Engineer: The target is a bacterial pyridoxamine 5'-phosphate oxidase N-terminal domain-containing protein. Its site mixes charged side chains, aromatic rings and exposed loop backbone, so a binder has to cover nonpolar surface while compensating polar groups for the water they lose.

The target sequence is: MDDELPHWTHGTVCILATGGEGPHAIPVSTAVRTSETRIVLALGARRGSLRRLREDPRVALTVLAAGDVAFTAHGTAQVVADPLPGLDGVVGVEINVERVSSHKRPTFSIADGVAWGWADDEARERDAAVRSALLTL

The starting minibinder, 72 residues long, is: SSFEEDLAFARRLLRRAEESGSEDDVRAFLLEALRVFNRGSKPRGDDPEERRVNALMDEALALRERIRAARQ

Predicted starting complex, target first:
Amino acid sequence: MDDELPHWTHGTVCILATGGEGPHAIPVSTAVRTSETRIVLALGARRGSLRRLREDPRVALTVLAAGDVAFTAHGTAQVVADPLPGLDGVVGVEINVERVSSHKRPTFSIADGVAWGWADDEARERDAAVRSALLTL
Amino acid sequence: SSFEEDLAFARRLLRRAEESGSEDDVRAFLLEALRVFNRGSKPRGDDPEERRVNALMDEALALRERIRAARQ
């Protein structure tokens, strides 16, 4: 791997791209960088992206975030927890990063990612539980 | 408690994990770091405090990789 996998803030909205029958992409906010070559994330068990990555493991994750973070990580994905510990209906997915494509250019900078928030404290606590389970992987 | 106090506590947990070589201790650190990171604020990307916590999380994850490799 020539380019280092950049860091991003927990909770950043990233775009997960999967293949199969054609291009498919969804937003995800649970992606965690666990090493220079490894990302883990959570998907609902019935998501189309999960079906697609089981059929064709090639995936990409695009990250645009504050601090001029702009890149796509390319790699292969596999299920590493089904279900994620303590979270029925939620699956843990690992991406083994094979290549990083920087999107940074001298003509612009990324000032911010997608602004979002939890609907209530229960949602915040469930998100925290998902992130805690992911960190055990 | 203040951010600096919370971070100091998290650093002690990381030091314990380094000394013990225990994945359970790494996990305890990671959970505390996540708690500090999520102090009721919406996620932000360019925050010096967040960068400091992320740096410690990277150290902990690197330690965990070494622990796992040693058990091969």

Analyst: Every structure and binding effect here comes from computation, with none measured in an experiment. Each mutant is made from, and compared with, the best design so far, called the template.

Engineer: What does L61->R do in the binder's third helix?

Analyst: It is predicted to weaken binding. L61 rests against target T34, and arginine would bring a positive charge near target R33. That could be unfavorable, but the mutant has no reliable pose to confirm it.

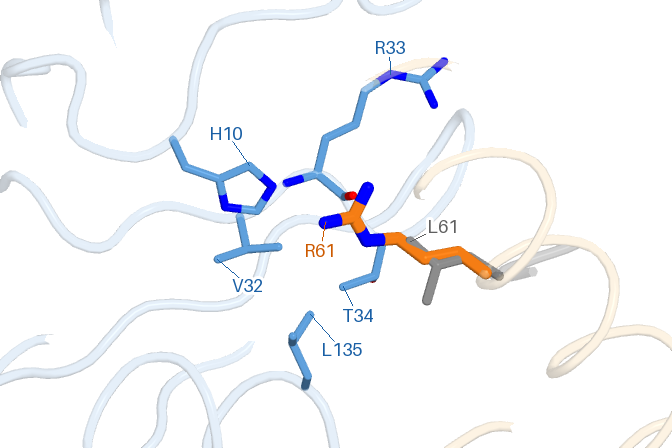
L61->R laid onto the template's pose near target R33, T34 and L135, with the old side chain gray, the new one orange and target residues blue. These views use one predicted model apiece and draw its polar contacts as dashes; only those that persist from model to model count as bonds in the text.

Engineer: And L34->G, in the second helix?

Analyst: This mutant underperforms in silico. Binder L34 lies against R131, S132 and L135 on a target helix. The new placement is uncertain, but glycine removes the side chain and tends to loosen helices, and either could matter.

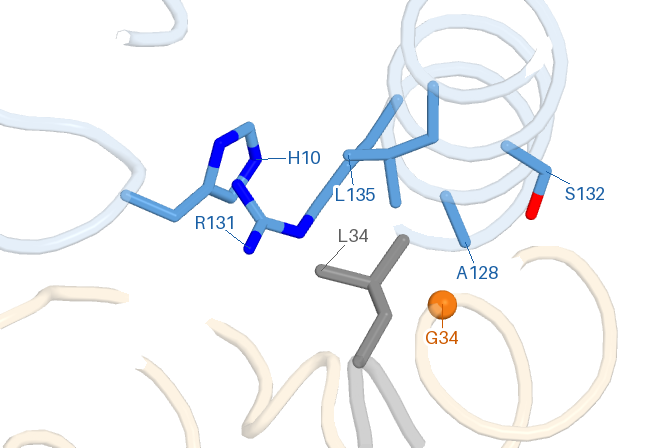
L34->G beside target R131, S132 and L135.

Engineer: How about F37->S + G40->Y?

Analyst: Predicted binding is about the same, and the template stays. Binder F37 leans on target H10, while G40, in the loop after the second helix, only grazes target R124. Without a dependable pose, two harmless replacements cannot be told from two that cancel.

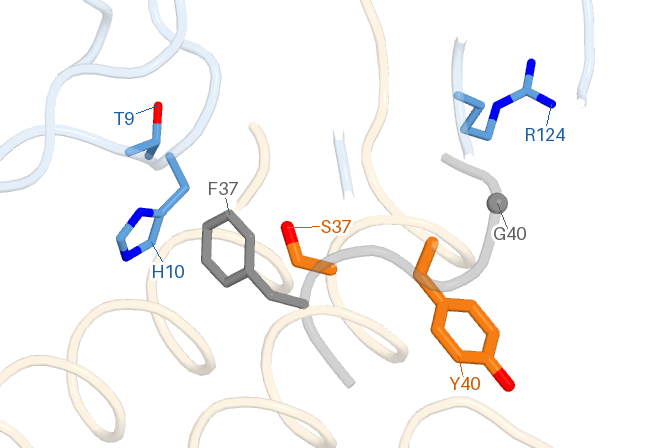
F37->S + G40->Y with target T9, H10 and R124.

Engineer: What happens with R27->W + L61->I?

Analyst: The predicted effect is negative. In the template, R27 meets target T136 and L61 meets target T34. Tryptophan trades charge for a bulky ring, and isoleucine branches closer to the backbone than leucine, but the mutant's pose is unresolved and neither can be singled out.

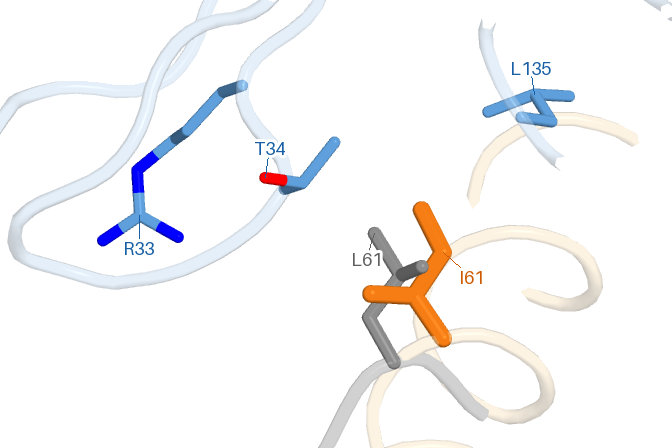
L61->I near target R33, T34 and L135.

Engineer: And L30->V + S41->R?

Analyst: That mutant is less likely to bind, by the model. Binder L30 touches target L135, and S41 just brushes target W118. Valine may fall short of its partner, or arginine may be repelled by target R124; with no trustworthy pose, both remain guesses.

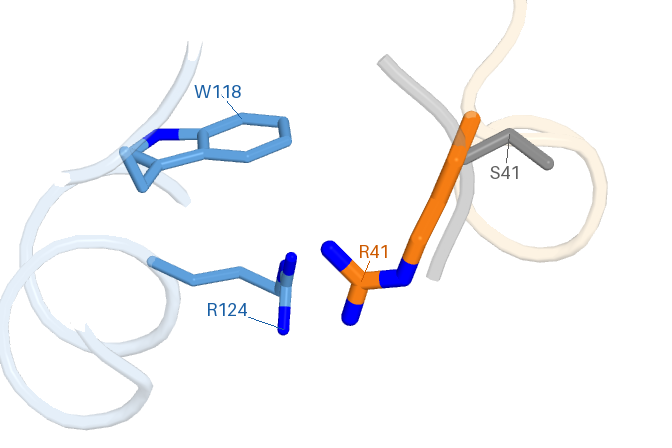
S41->R laid onto the template's pose beside target W118 and R124.

Engineer: What about L31->I + N54->S?

Analyst: It is predicted to strengthen binding greatly and becomes the template. Binder N54 only skims target W8, T9 and H10, whereas S54 sits against T9 and hydrogen-bonds to the backbone of H10. I31 has no consistent partner, although L31 touches target S132. Binder D58 gains a hydrogen bond to target H10, E65 reaches target S35, and D46 approaches the like-charged target D112, while R27 and L30 leave target T136 and L135. The smaller serine may let the binder settle toward the H10 loop, though the two replacements are not separated.

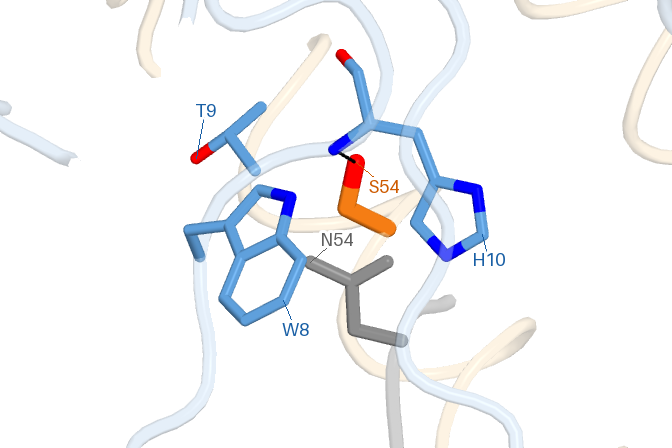
N54->S with target W8, T9 and H10.

Engineer: On that template, what does L34->Q do?

Analyst: It is predicted to destabilize the complex. Glutamine keeps leucine's contacts with target R131 and S132 but loses L135, and a new contact between binder N38 and target A128 does not make up for it. A polar amide probably suits this patch less well than a hydrocarbon.

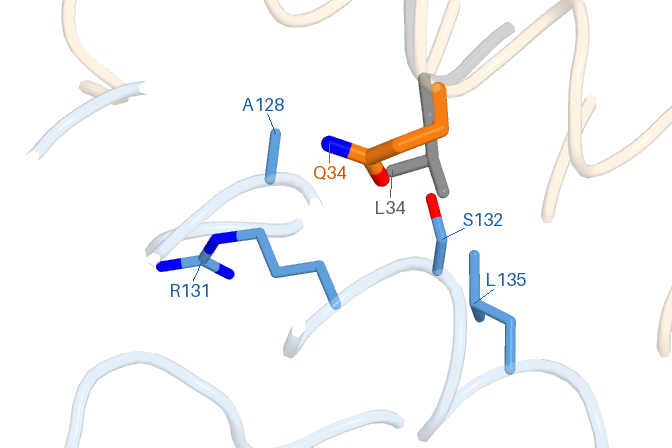
L34->Q among target A128, R131, S132 and L135.

Engineer: And D46->P + S54->A?

Analyst: This mutant underperforms by a wide margin in silico and cannot be placed reliably. Alanine lacks the hydroxyl that S54 offers to the backbone of target H10. D46 touches target A66, and proline removes its charge near target D112 but also constrains the loop. The missing hydrogen bond, the altered loop or both could be responsible.

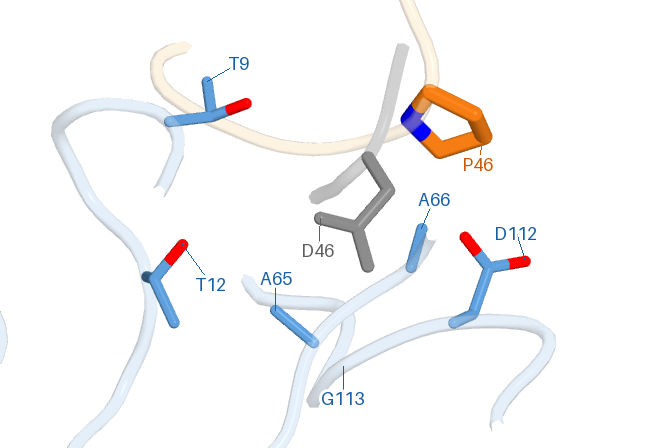
D46->P near target A66, D112 and G113.

Engineer: How does N38->M + G45->S fare?

Analyst: It outperforms the template in silico, and both replacements carry forward. Binder N38 hardly engages the target, but M38 lies across target W118, R124, D127 and A128, with its backbone hydrogen-bonded to R124. A long, flexible, nonpolar side chain plausibly fits that surface. Where G45 only brushes target A115, S45 touches target A65 and hydrogen-bonds to D112 and the backbones of A66 and G113. Binder K42, R44 and M57 also gain contacts, while D46 leaves target A66.

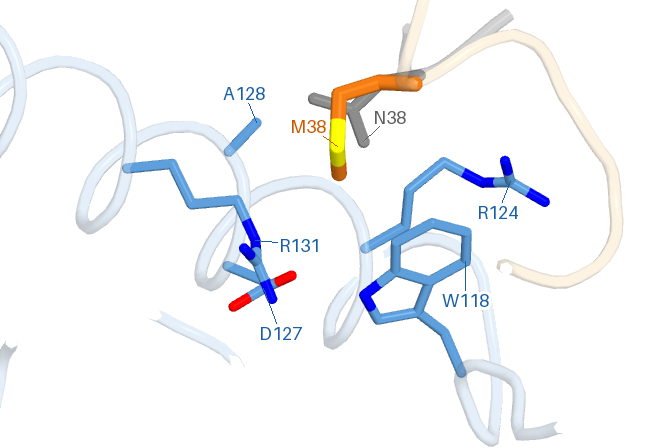
N38->M with target W118, R124, D127 and A128.

Engineer: What does the reversal S45->G show?

Analyst: The predicted effect is neutral, so the template keeps S45. Glycine gives up the serine's hydrogen bonds, and binder M38 shifts from target R124 toward R131. Since those bonds appear dispensable, methionine probably accounts for most of the preceding gain.

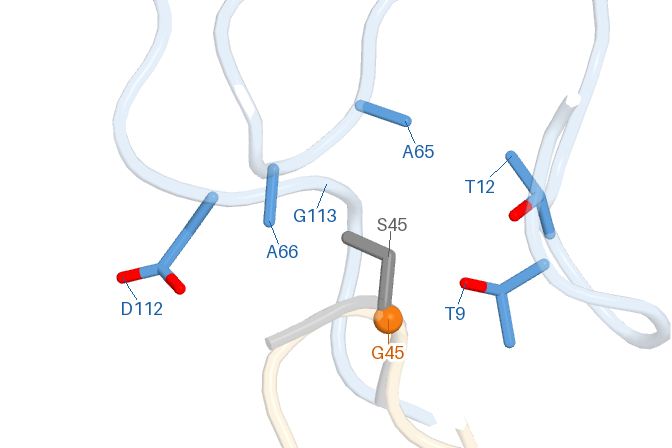
S45->G beside target A65, A66, D112 and G113.

Engineer: And P43->D, in the same loop?

Analyst: Predicted binding hardly changes, and proline stays. P43 rests on target W116 and W118 and shares a backbone hydrogen bond with W116, whereas aspartate merely grazes W116. New contacts from binder K42 to target W118 and from D46 to target A66 may compensate, but the contacts do not fully explain this tolerance.

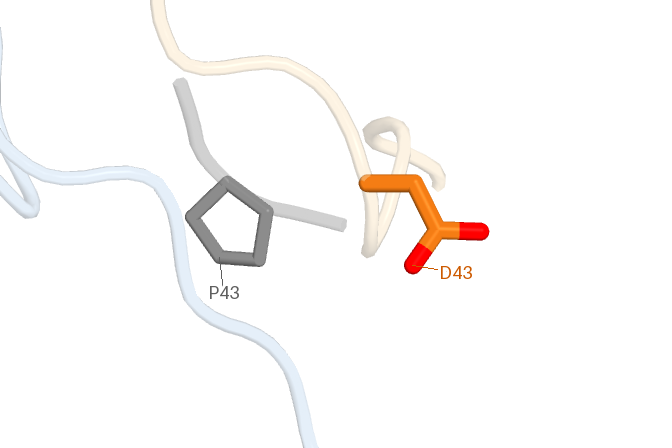
P43->D with the old binder laid onto the new pose and no target residue close enough to draw.

Engineer: What about R64->N + E65->K, in the third helix?

Analyst: The predicted effect is strongly negative. Binder R64 hydrogen-bonds to the backbone of target L135 despite lying near target R38, and E65 touches target S35. Asparagine may be too short for that bond, and lysine reverses a charge in the vicinity of the target's arginine. No credible pose emerges to distinguish these explanations.

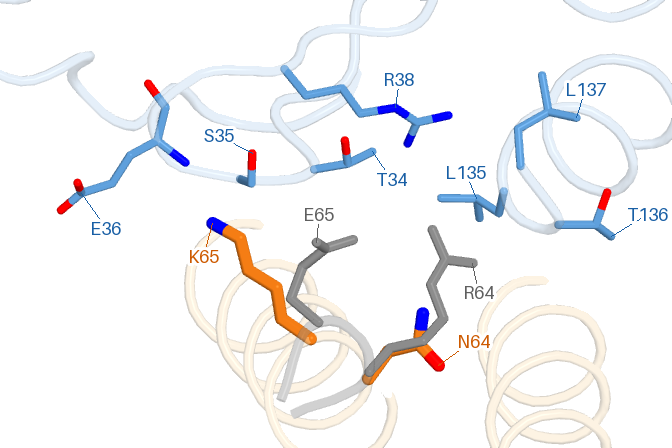
R64->N + E65->K laid onto the template's pose near target S35, R38 and L135.

Engineer: And L34->A + P43->D?

Analyst: By the model, it is far less likely to bind. A34 retains target S132 but loses R131, and D43 leaves both target tryptophans, only skimming A115. The backbones of binder M38 and G40 also lose their hydrogen bonds to target R124. Because P43->D alone is neutral, shortening L34 is the likelier cause, perhaps made worse by a loop that is already less anchored.

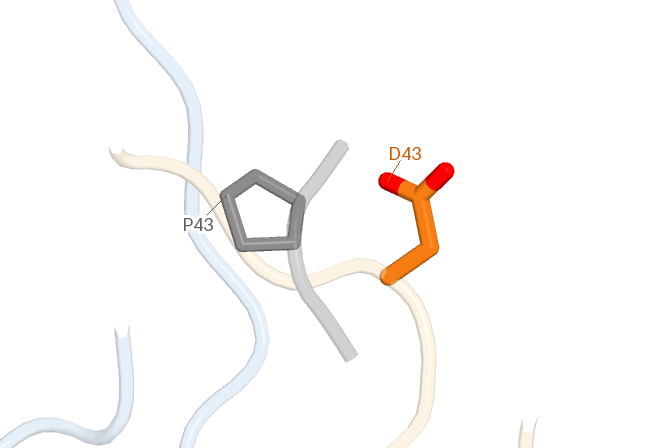
P43->D in the double mutant, with the old binder laid onto the new pose and no target residue within drawing range.

Engineer: What comes of P43->V + S45->K?

Analyst: It performs about like the template in silico and is not adopted. Valine preserves proline's contacts with target W116 and W118, including the backbone hydrogen bond. Lysine touches target G113 and forgoes the serine's hydrogen bonds, again suggesting that they add little. Polar bonds near the surface often merely replace bonds to water.

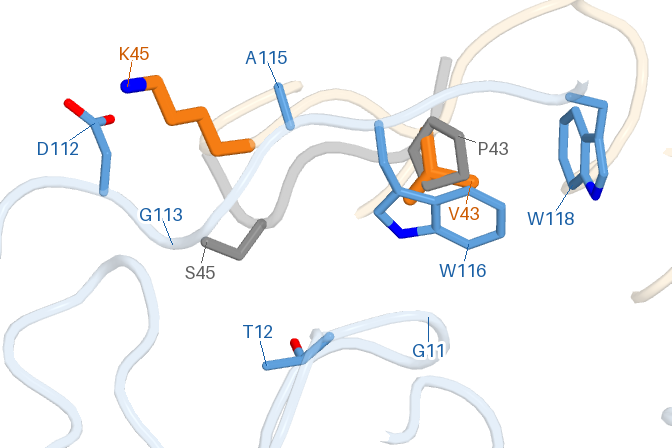
P43->V + S45->K with target D112, G113, W116 and W118.

Engineer: How about F37->Y + S45->E?

Analyst: The pair is predicted to weaken binding. Y37 stays against target H10 and adds a hydrogen bond to its backbone, but E45 scarcely reaches target D112 and A115, and the binder's backbone bonds to target R124 disappear. Repulsion from D112 would fit the tolerance of glycine and lysine at binder position 45, although a cost from tyrosine cannot be excluded.

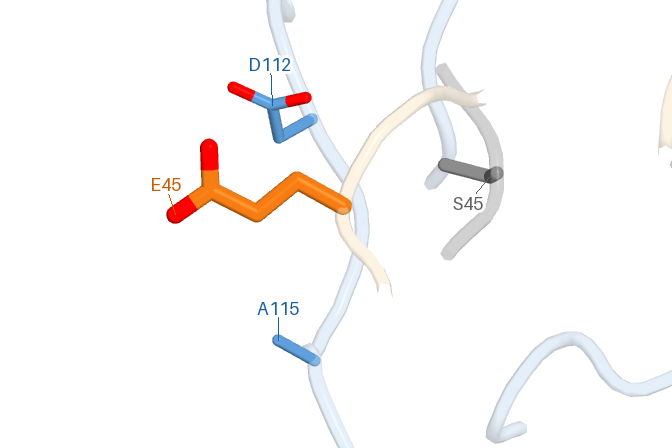
S45->E near target D112 and A115, with the old binder laid onto the new pose.

Engineer: And P43->F?

Analyst: It is predicted to stabilize the complex and becomes the template. Phenylalanine keeps the contact and backbone hydrogen bond with target W116 and, in place of W118, reaches target T9, H10, G11 and T12. Binder F37 gains target R131 and the S45 backbone bonds to target T9, while K42 leaves W116. The large ring seems to bridge two target loops, which proline, valine and aspartate do not do.

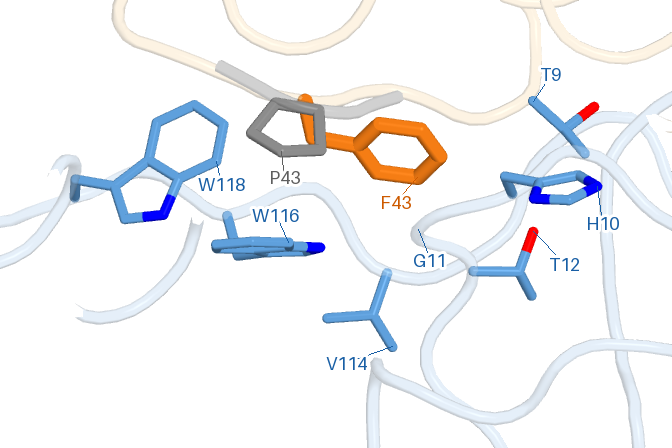
P43->F among target T9, H10, G11, T12 and W116.

Engineer: What does L34->F + F37->K do?

Analyst: This mutant underperforms in silico. F34 touches target R131 and L135 where leucine touches R131 and S132. K37 keeps target H10 and bonds to its backbone, but loses the ring's contacts with G11 and R131. Binder M38 also loses its packing against target R124, and R68 its bond to target T136. Extra bulk at position 34 or charge at 37 could each disturb the fit.

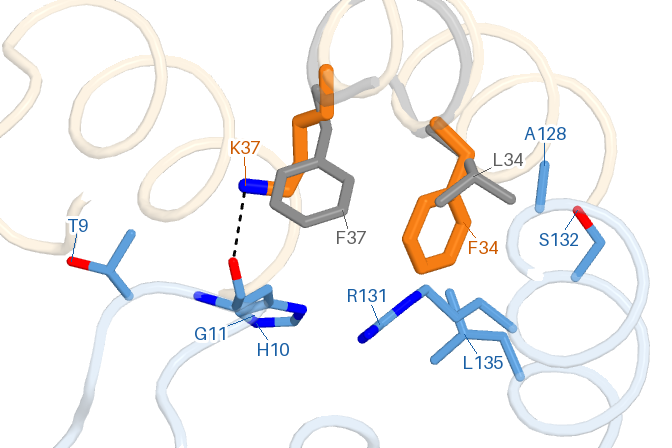
L34->F + F37->K with target H10, G11, R131, S132 and L135.

Engineer: Which design is best overall?

Analyst: The one carrying L31->I + N38->M + P43->F + G45->S + N54->S, which is predicted to bind far better than the start.

Its sequence is: SSFEEDLAFARRLLRRAEESGSEDDVRAFLIEALRVFMRGSKFRSDDPEERRVSALMDEALALRERIRAARQ

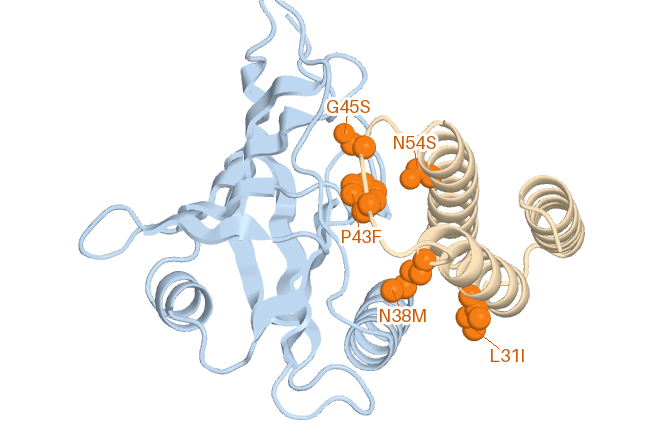
The whole final complex, with the target pale blue, the binder pale orange and side chains that differ from the start as orange spheres.

Engineer: So what does this target want from a binder?

Analyst: The predictions favor nonpolar side chains of the appropriate reach at three binder positions: leucine at 34 against target R131 and S132, methionine at 38 across target W118 through to R124, D127 and A128, and phenylalanine at 43 between target W116 and the H10 loop. They also favor a small hydrogen-bonding serine at 54 by the backbone of target H10, though it only ever changes alongside another residue.

Binder F37, M57 and D58 surround that histidine, and R64 and R68 bond to backbone at the target's C-terminal end, but their individual worth is untested. Binder position 45 is permissive, taking serine, glycine or lysine.

The predictions argue against shrinking binder L34 or making it polar, and against arginine at 61. On the less direct evidence of paired replacements, they also disfavor glutamate at 45 near target D112, D46->P + S54->A, R64->N + E65->K and L34->F + F37->K. Where a gain in predicted binding can be traced to one residue, it comes with a nonpolar side chain covering more of the target.